# Side-chain recognition between a nanobody and shikimate kinase

The target is bacterial shikimate kinase: MELAVSRNIFLTGFMGAGKSTVGRLLANLMNRPFVDLDEMIVQRENRTIADIFAAEGEKYFRDCETSVLNELYQQPVAIYATGGGIVVRDENRRTMKGIGSIVYLKTNWTTLKNRLRKSVDRPLVDPDAGWDHVKALLADRQTFYEDADIVVETDGCTPSQVAHKIASGLML

The starting nanobody, numbered sequentially like the target: EVQLVESGGGQVETGGSLRLSCQASGSTYAPDFMAWFRQRPGKEREFVATIDFILNIKTYGSSVKGRFTISRDNAKSTVYLQMNSLKPEDTAVYYCYAEVRGRLSWGQGTQVTVSS

Predicted complex (target, then binder):
Amino acid sequence: MELAVSRNIFLTGFMGAGKSTVGRLLANLMNRPFVDLDEMIVQRENRTIADIFAAEGEKYFRDCETSVLNELYQQPVAIYATGGGIVVRDENRRTMKGIGSIVYLKTNWTTLKNRLRKSVDRPLVDPDAGWDHVKALLADRQTFYEDADIVVETDGCTPSQVAHKIASGLML
Amino acid sequence: EVQLVESGGGQVETGGSLRLSCQASGSTYAPDFMAWFRQRPGKEREFVATIDFILNIKTYGSSVKGRFTISRDNAKSTVYLQMNSLKPEDTAVYYCYAEVRGRLSWGQGTQVTVSS
């Protein structure tokens, strides 16, 4: 059945982009549930993602991601926070675009670095050493993230402002 | 909160080998990546190797490429650094580093000493 109804929203983005924080705010704005896809997998598997990796390996977990996405059309419309790896499979992006909108939370490297630096539990003598490899990870993943329905520039915005930008963008 | 414990350090002669391990624990989630850094005496901490859990890409610092191999054991959220053809300039404290769900953590380090 072709649906002309409200669509799901899938938040994607690099570490430090604020997917869960923005997702909860957006869910409140739109009066929709918020769902963390990783938690949905945990509930379906009745075990942690760490245990899934240990018992079955990474490929199995990636198959769980794909399986969960393929069943979402039967669930209530929701705002989803996604894990960092779900965008790598082309079929996952196609499924998300088919049942909703992919919203990439795009943040400049300088802003991401500042946020990530604040989350470090035991800073080193030189807190700037070692960020080059994190910047390279962002560059490696960027083409997968950019394959989205909406790209939201988050720099200089509070999480609430980002949520409002998403809501406004979807009304277009 | 992720806790990282390094092991496998010690003293070895030039040309020898060591295998370091780093076990991540205390997290419901898997890391996005794990990495090794080292701090040589009197030097700033420098990048050694990383493995990206999302894309399965391994990257090495130029001074260790071809001699060191990073690998992982999914069963225990453990990464290894196989260090071959060790040189005195590889003497350092080696630190494990990981990112899990937006949080970055360092281990306490393990000493590697390569004697002439």

All structures and binding effects described here are computed predictions rather than measurements.

## 1. Binder positions 33, 55 and 105

Swapping Phe33 to Tyr, Leu55 to Ile and Ser105 to Lys brings a large predicted loss, with no reliable binding mode. In the starting design, Phe33 lies against target Met15, His133, Val134 and Leu137, Leu55 meets target Val88, Asp140 and Phe144, and Ser105 has no lasting contact. An added hydroxyl or altered branching may fit these largely nonpolar patches poorly, but the swaps cannot be judged separately.

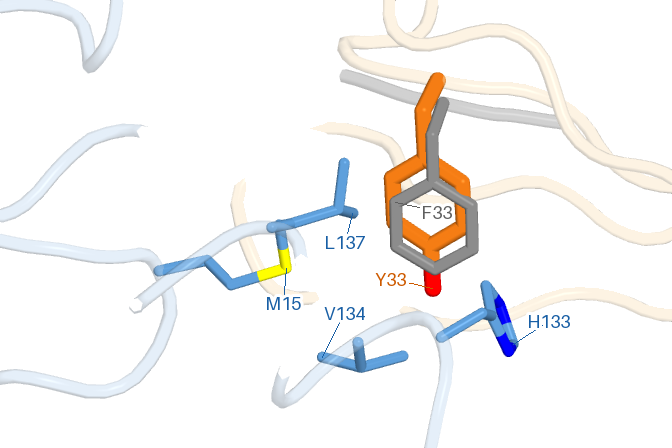
Phe33 to Tyr beside target Met15, His133, Val134 and Leu137, with the old side chain gray, the new one orange and target residues blue. The close-ups each come from a single predicted structure, whose polar contacts are dashed; the discussion ignores those that don't recur across predictions.

## 2. Binder positions 28 and 30

With Thr28 to Ile and Ala30 to Val, both in CDR1, predicted affinity rises. Ile28 keeps threonine's packing against target Thr48 and its backbone hydrogen bonds to target Ile49 and Ala50. Val30 touches target Ala50 as well as Phe53. Extra nonpolar contact plausibly outweighs the loss of binder Asp32's salt bridge to target Arg141. This variant becomes the current lead.

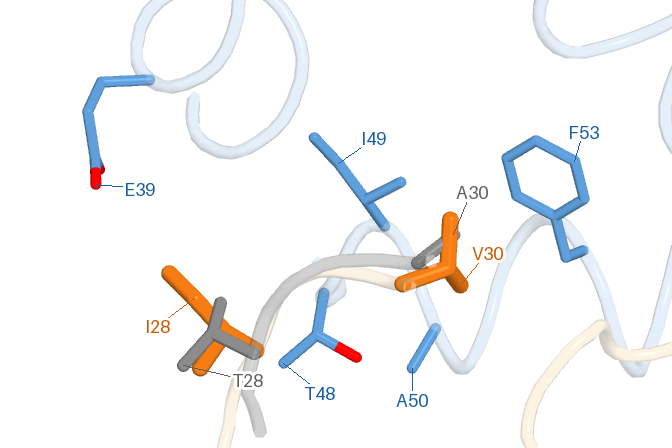
Thr28 to Ile and Ala30 to Val, with target Thr48, Ile49, Ala50 and Phe53.

## 3. Binder positions 28, 57 and 100

Ile28 to Thr, Ile57 to Phe and Val100 to Ala are expected to hurt badly, and the variant has no convincing placement. Thr28 was compatible with the starting complex, so suspicion falls more on the other swaps. A phenyl ring may suit target Asp140, which Ile57 touches, poorly, while Val100 has no steady target contact and could matter for loop shape.

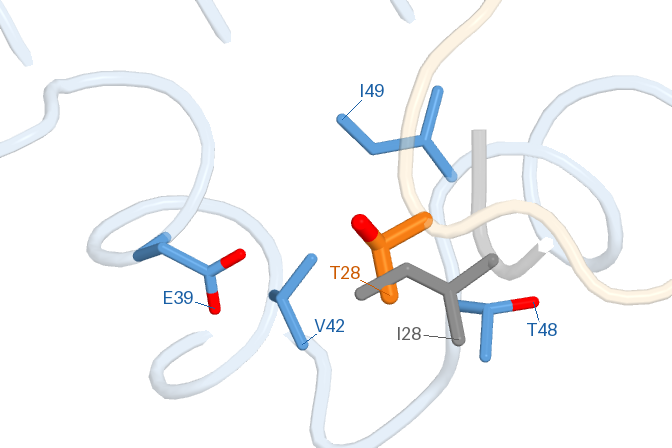
Ile28 to Thr near target Glu39, Val42, Thr48 and Ile49.

## 4. Binder positions 53 and 104

The variant carrying Phe53 to Tyr and Leu104 to Gly is superior by the score. Binder Phe53 only grazed target Glu58 and Arg62, whereas Tyr53 forms a hydrogen bond to Arg62 involving the backbone. Gly104 gives up most of leucine's packing against target Leu116 and Ser119. Binder Asp32 also gains contacts with target Met15 and Arg141, so the benefit may be spread across the interface. Both swaps enter the current lead.

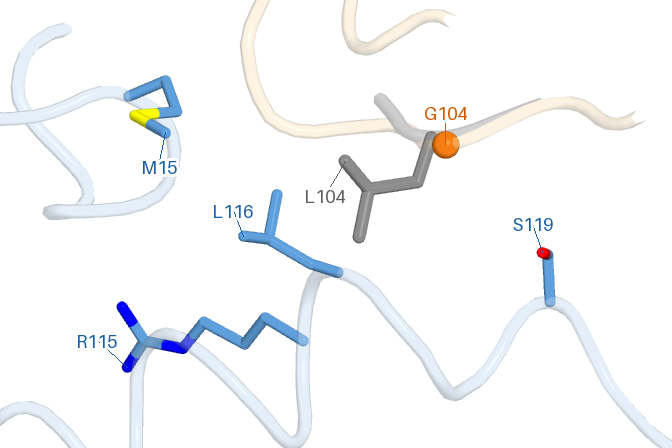
Leu104 to Gly near target Met15, Arg115, Leu116 and Ser119.

## 5. Binder positions 30 and 55

Predicted affinity falls sharply with Val30 to Thr and Leu55 to Tyr, and no dependable complex emerges. Threonine would bring a hydroxyl to the nonpolar patch of target Ile49, Ala50 and Phe53. Tyrosine may be too large for leucine's place among target Val88, Asp140, Arg141 and Phe144.

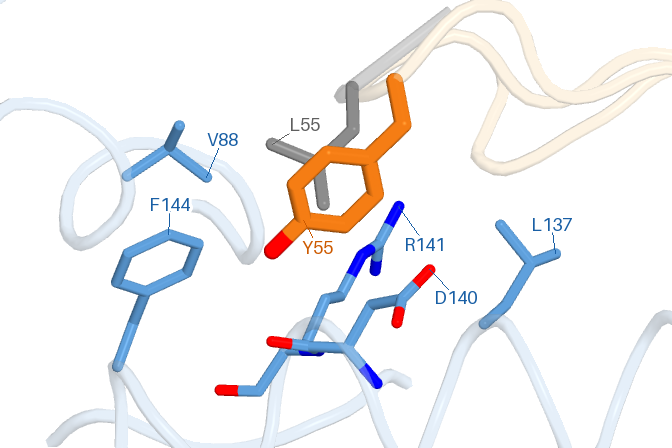
Leu55 to Tyr among target Val88, Leu137, Asp140, Arg141 and Phe144.

## 6. Binder positions 34 and 99

Met34 to Val with Glu99 to Met produces a large predicted loss and an uncertain binding mode. Met34 makes no steady target contact, and Glu99 rests against target Met15 and Leu116, neighbors that should suit methionine. The contacts do not explain this result.

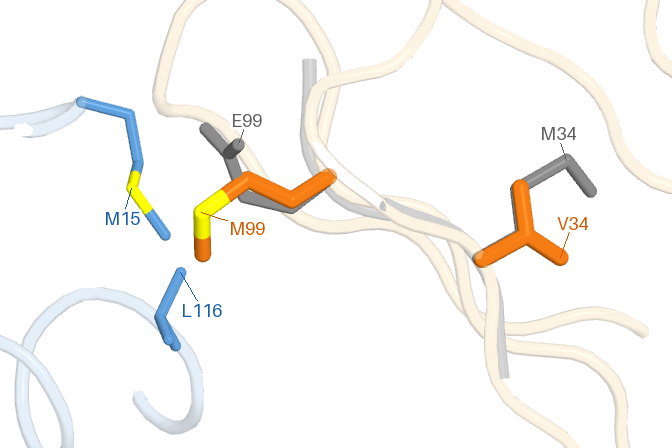
Glu99 to Met and Met34 to Val, laid onto the earlier pose beside target Met15 and Leu116.

## 7. Binder positions 29 and 104

Combining Tyr29 to Ser with Gly104 to Ile is far inferior by the score, leaving no trustworthy pose. Serine removes the ring that lies against target Ile49. Position 104, at the edge of target Leu116 and Ser119, has already accommodated leucine, so the missing ring is a likelier cause than added bulk.

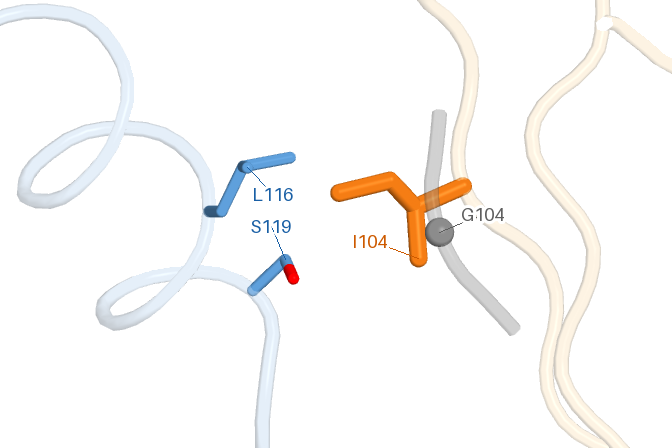
Gly104 to Ile beside target Leu116 and Ser119.

## 8. Binder positions 29 and 55

Tyr29 to Asn and Leu55 to Tyr are expected to hurt greatly, again without a credible complex. Asparagine offers target Ile49 little nonpolar surface, and tyrosine may crowd target Val88 and Phe144. Both positions have featured in earlier losses, so either could be responsible.

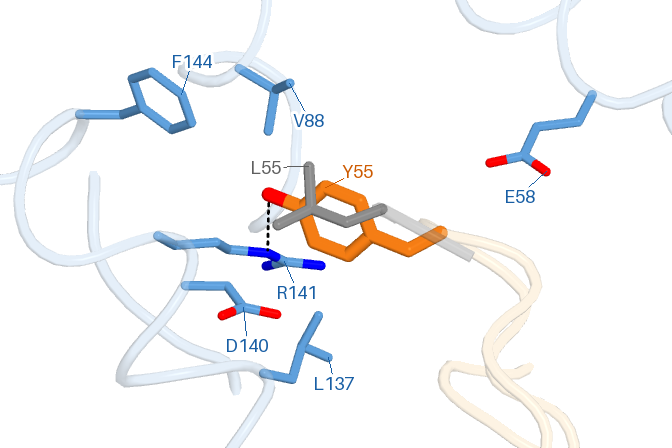
Leu55 to Tyr with target Val88, Leu137, Asp140, Arg141 and Phe144.

## 9. Binder positions 30 and 53

A large predicted loss follows Val30 to Phe and Tyr53 to Leu. Phe30 touches target Phe53 but loses Ile49 and Ala50, while Leu53 drops the bond to target Arg62 and merely brushes Glu58. Binder Ile28 loses its backbone bond to target Ala50, and binder Tyr29 shifts from target Ile49 toward Asp38 and Glu39. The larger ring at position 30 may be displacing CDR1.

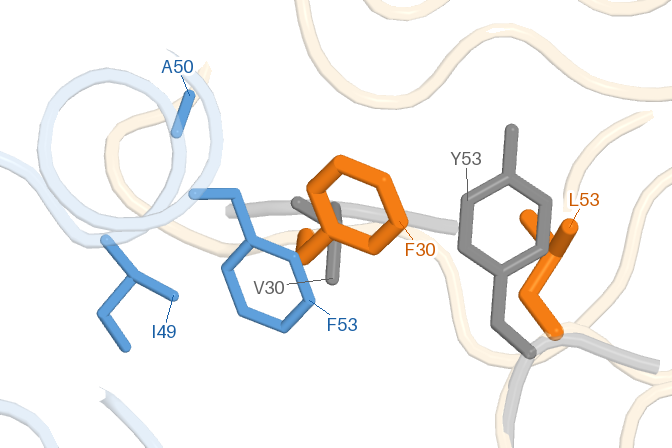
Val30 to Phe and Tyr53 to Leu, with target Ile49, Ala50 and Phe53.

## 10. Binder positions 32 and 99

When Asp32 to Asn joins Glu99 to Gln, predicted affinity falls steeply and the binder's placement becomes doubtful. Each swap replaces a carboxylate with a neutral amide. Asp32 forms a salt bridge with target Arg141 in the current lead, whereas Glu99 only packs against target Met15 and Leu116, so the charge at position 32 is probably the greater sacrifice.

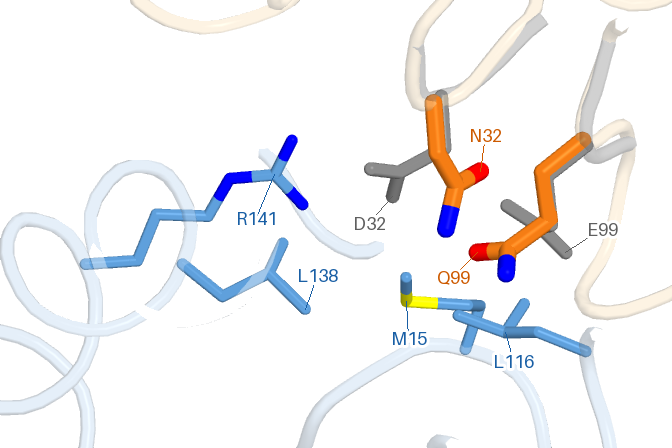
Glu99 to Gln and Asp32 to Asn, laid onto the earlier pose with target Met15, Leu116, Leu138 and Arg141.

## 11. Binder positions 28 and 52

The pairing of Ile28 to Leu and Asp52 to Val scores as far inferior, with no well-defined complex. Leucine could in principle keep the backbone bonds to target Ile49 and Ala50. Valine cannot reproduce Asp52's salt bridge to target Arg141, which makes it the stronger suspect.

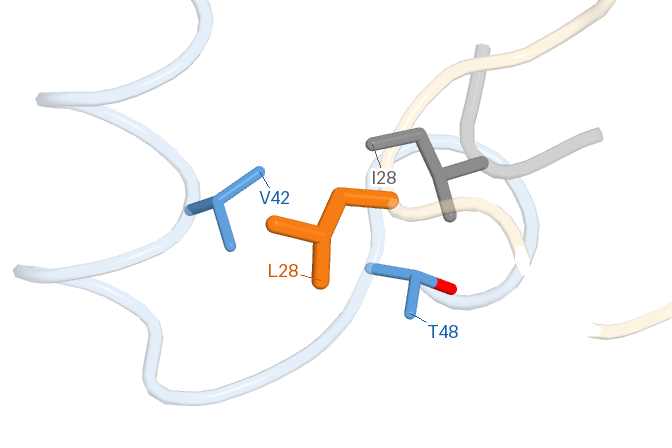
Ile28 to Leu beside target Val42 and Thr48.

## 12. Binder positions 34, 57 and 99

Met34 to Val, Ile57 to Lys and Glu99 to Met together yield a predicted gain. Lys57 keeps isoleucine's packing against target Asp140 and adds a salt bridge to it. Met99 retains target Met15 and Leu116 and reaches Trp131, while Val34 stays out of steady contact. Only Lys57 distinguishes this design from variant 6, so it accounts for the reversal, presumably by anchoring CDR2 through the new charge pair. All three swaps pass into the current lead.

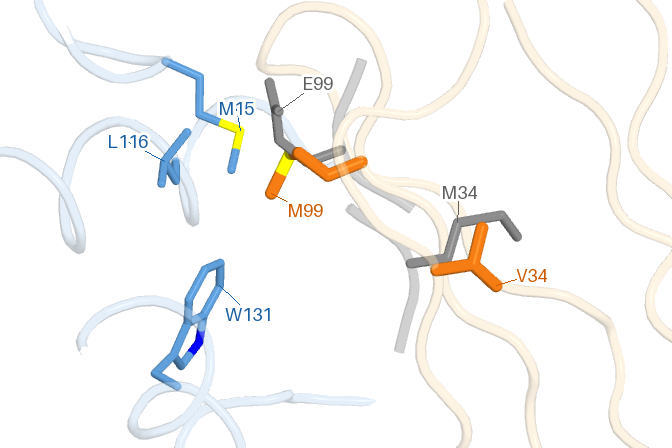
Glu99 to Met and Met34 to Val, with target Met15, Leu116 and Trp131.

## 13. Binder positions 52 and 97

Predicted affinity drops far with Asp52 to Glu and Tyr97 to Trp, and no reliable pose remains. Glutamate keeps the charge, but its extra methylene may misalign the salt bridge to target Arg141. Tryptophan may also crowd the spot where Tyr97 meets target Val120.

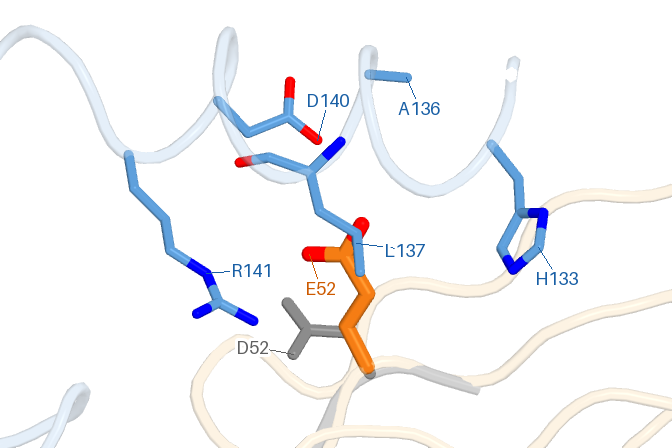
Asp52 to Glu, laid onto the earlier pose near target His133, Leu137, Asp140 and Arg141.

## 14. Binder positions 28, 102 and 104

Ile28 to Tyr, Gly102 to Asn and Gly104 to Gln are expected to help. Tyr28 preserves isoleucine's contacts, extends the packing to target Glu39 and Val42, and hydrogen-bonds to Glu39. The two CDR3 glycines had little contact, whereas Asn102 and Gln104 hydrogen-bond to the backbone of target Gly16 and Lys118, respectively. These polar side chains seem to reach previously unused partners, though their shares are unknown. The variant takes over as the current lead.

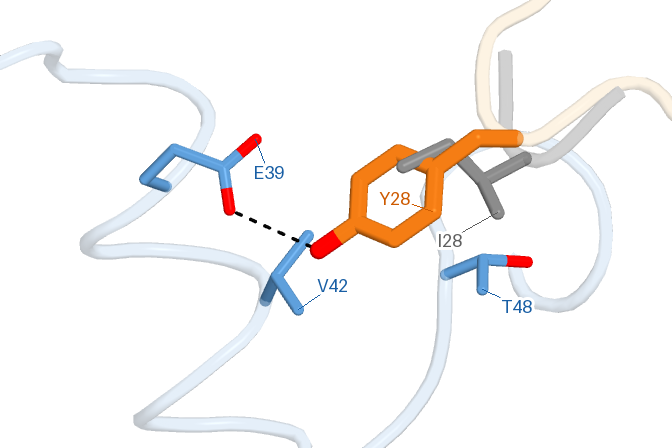
Ile28 to Tyr against target Glu39, Val42 and Thr48.

## 15. Binder positions 29, 52 and 97

Tyr29 to Pro, Asp52 to Pro and Tyr97 to Val cause a large predicted loss, with no settled binding mode. The swaps remove the groups that bond to target Glu39, Arg141 and the Leu116 backbone, respectively. The prolines may also distort CDR1 and CDR2.

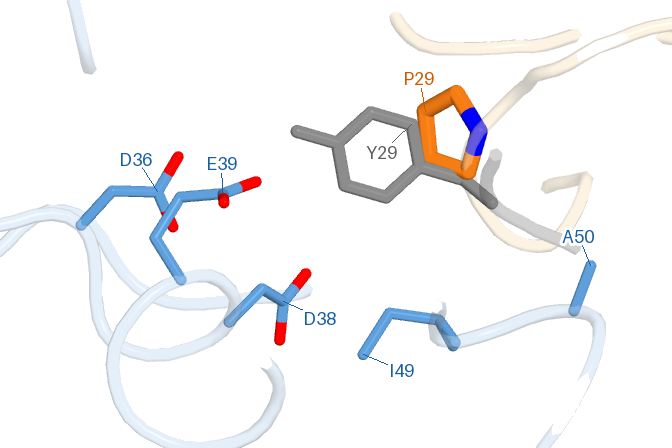
Tyr29 to Pro, laid onto the earlier pose near target Asp38, Glu39, Ile49 and Ala50.

## 16. Binder positions 27, 29 and 30

With Ser27 to Asn, Tyr29 to Ala and Val30 to Pro, the variant is far inferior by the score. Asn27, like serine, only skims target Ala50, and Pro30 still meets target Ile49 and Phe53. Ala29 touches Ile49 but cannot hydrogen-bond to target Glu39, and binder Tyr28 loses both Glu39 and Val42. CDR1's weakened hold on that helix probably contributes, as may binder Glu44 approaching the like-charged target Asp126.

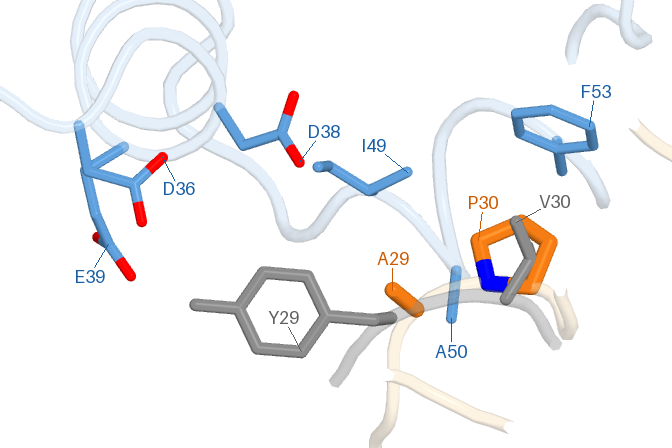
Val30 to Pro and Tyr29 to Ala, with target Glu39, Ile49, Ala50 and Phe53.

## What the target wants from a binder

Variant 14 is the best design overall, with a confidently modelled interface and a large predicted gain over the start.

Its sequence is: EVQLVESGGGQVETGGSLRLSCQASGSYYVPDFVAWFRQRPGKEREFVATIDYILNKKTYGSSVKGRFTISRDNAKSTVYLQMNSLKPEDTAVYYCYAMVRNRQSWGQGTQVTVSS

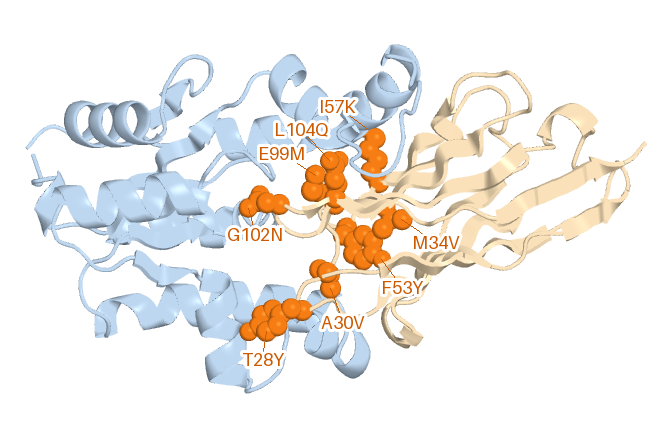
The final complex, with the target pale blue, the binder pale orange and side chains that differ from the start as orange spheres.

In CDR1, the predictions favor tyrosines at 28 and 29 facing target Glu39, a compact valine at 30 against target Ile49 and Phe53, and phenylalanine at 33 on target Met15 and Val134.

They also favor complementary charges: binder Asp32 and Asp52 at target Arg141, and binder Lys57 at target Asp140, the only swap whose effect is isolated. The untested salt bridges from binder Arg72 to target Glu58 and from binder Arg101 to target Asp36 and Asp38 fit this pattern.

In CDR2, the preferred design places Tyr53 by target Arg62 and Leu55 against target Val88 and Phe144. In CDR3, it uses Met99 on target Met15 and Leu116, with Tyr97, Asn102 and Gln104 bonding to the target backbone.

The predictions argue against shrinking Tyr29, making Val30 polar or bulky, neutralizing Asp32, or replacing Asp52, Leu55 or Tyr97, even with similar residues. Each of these warnings rests on combined swaps and remains an inference.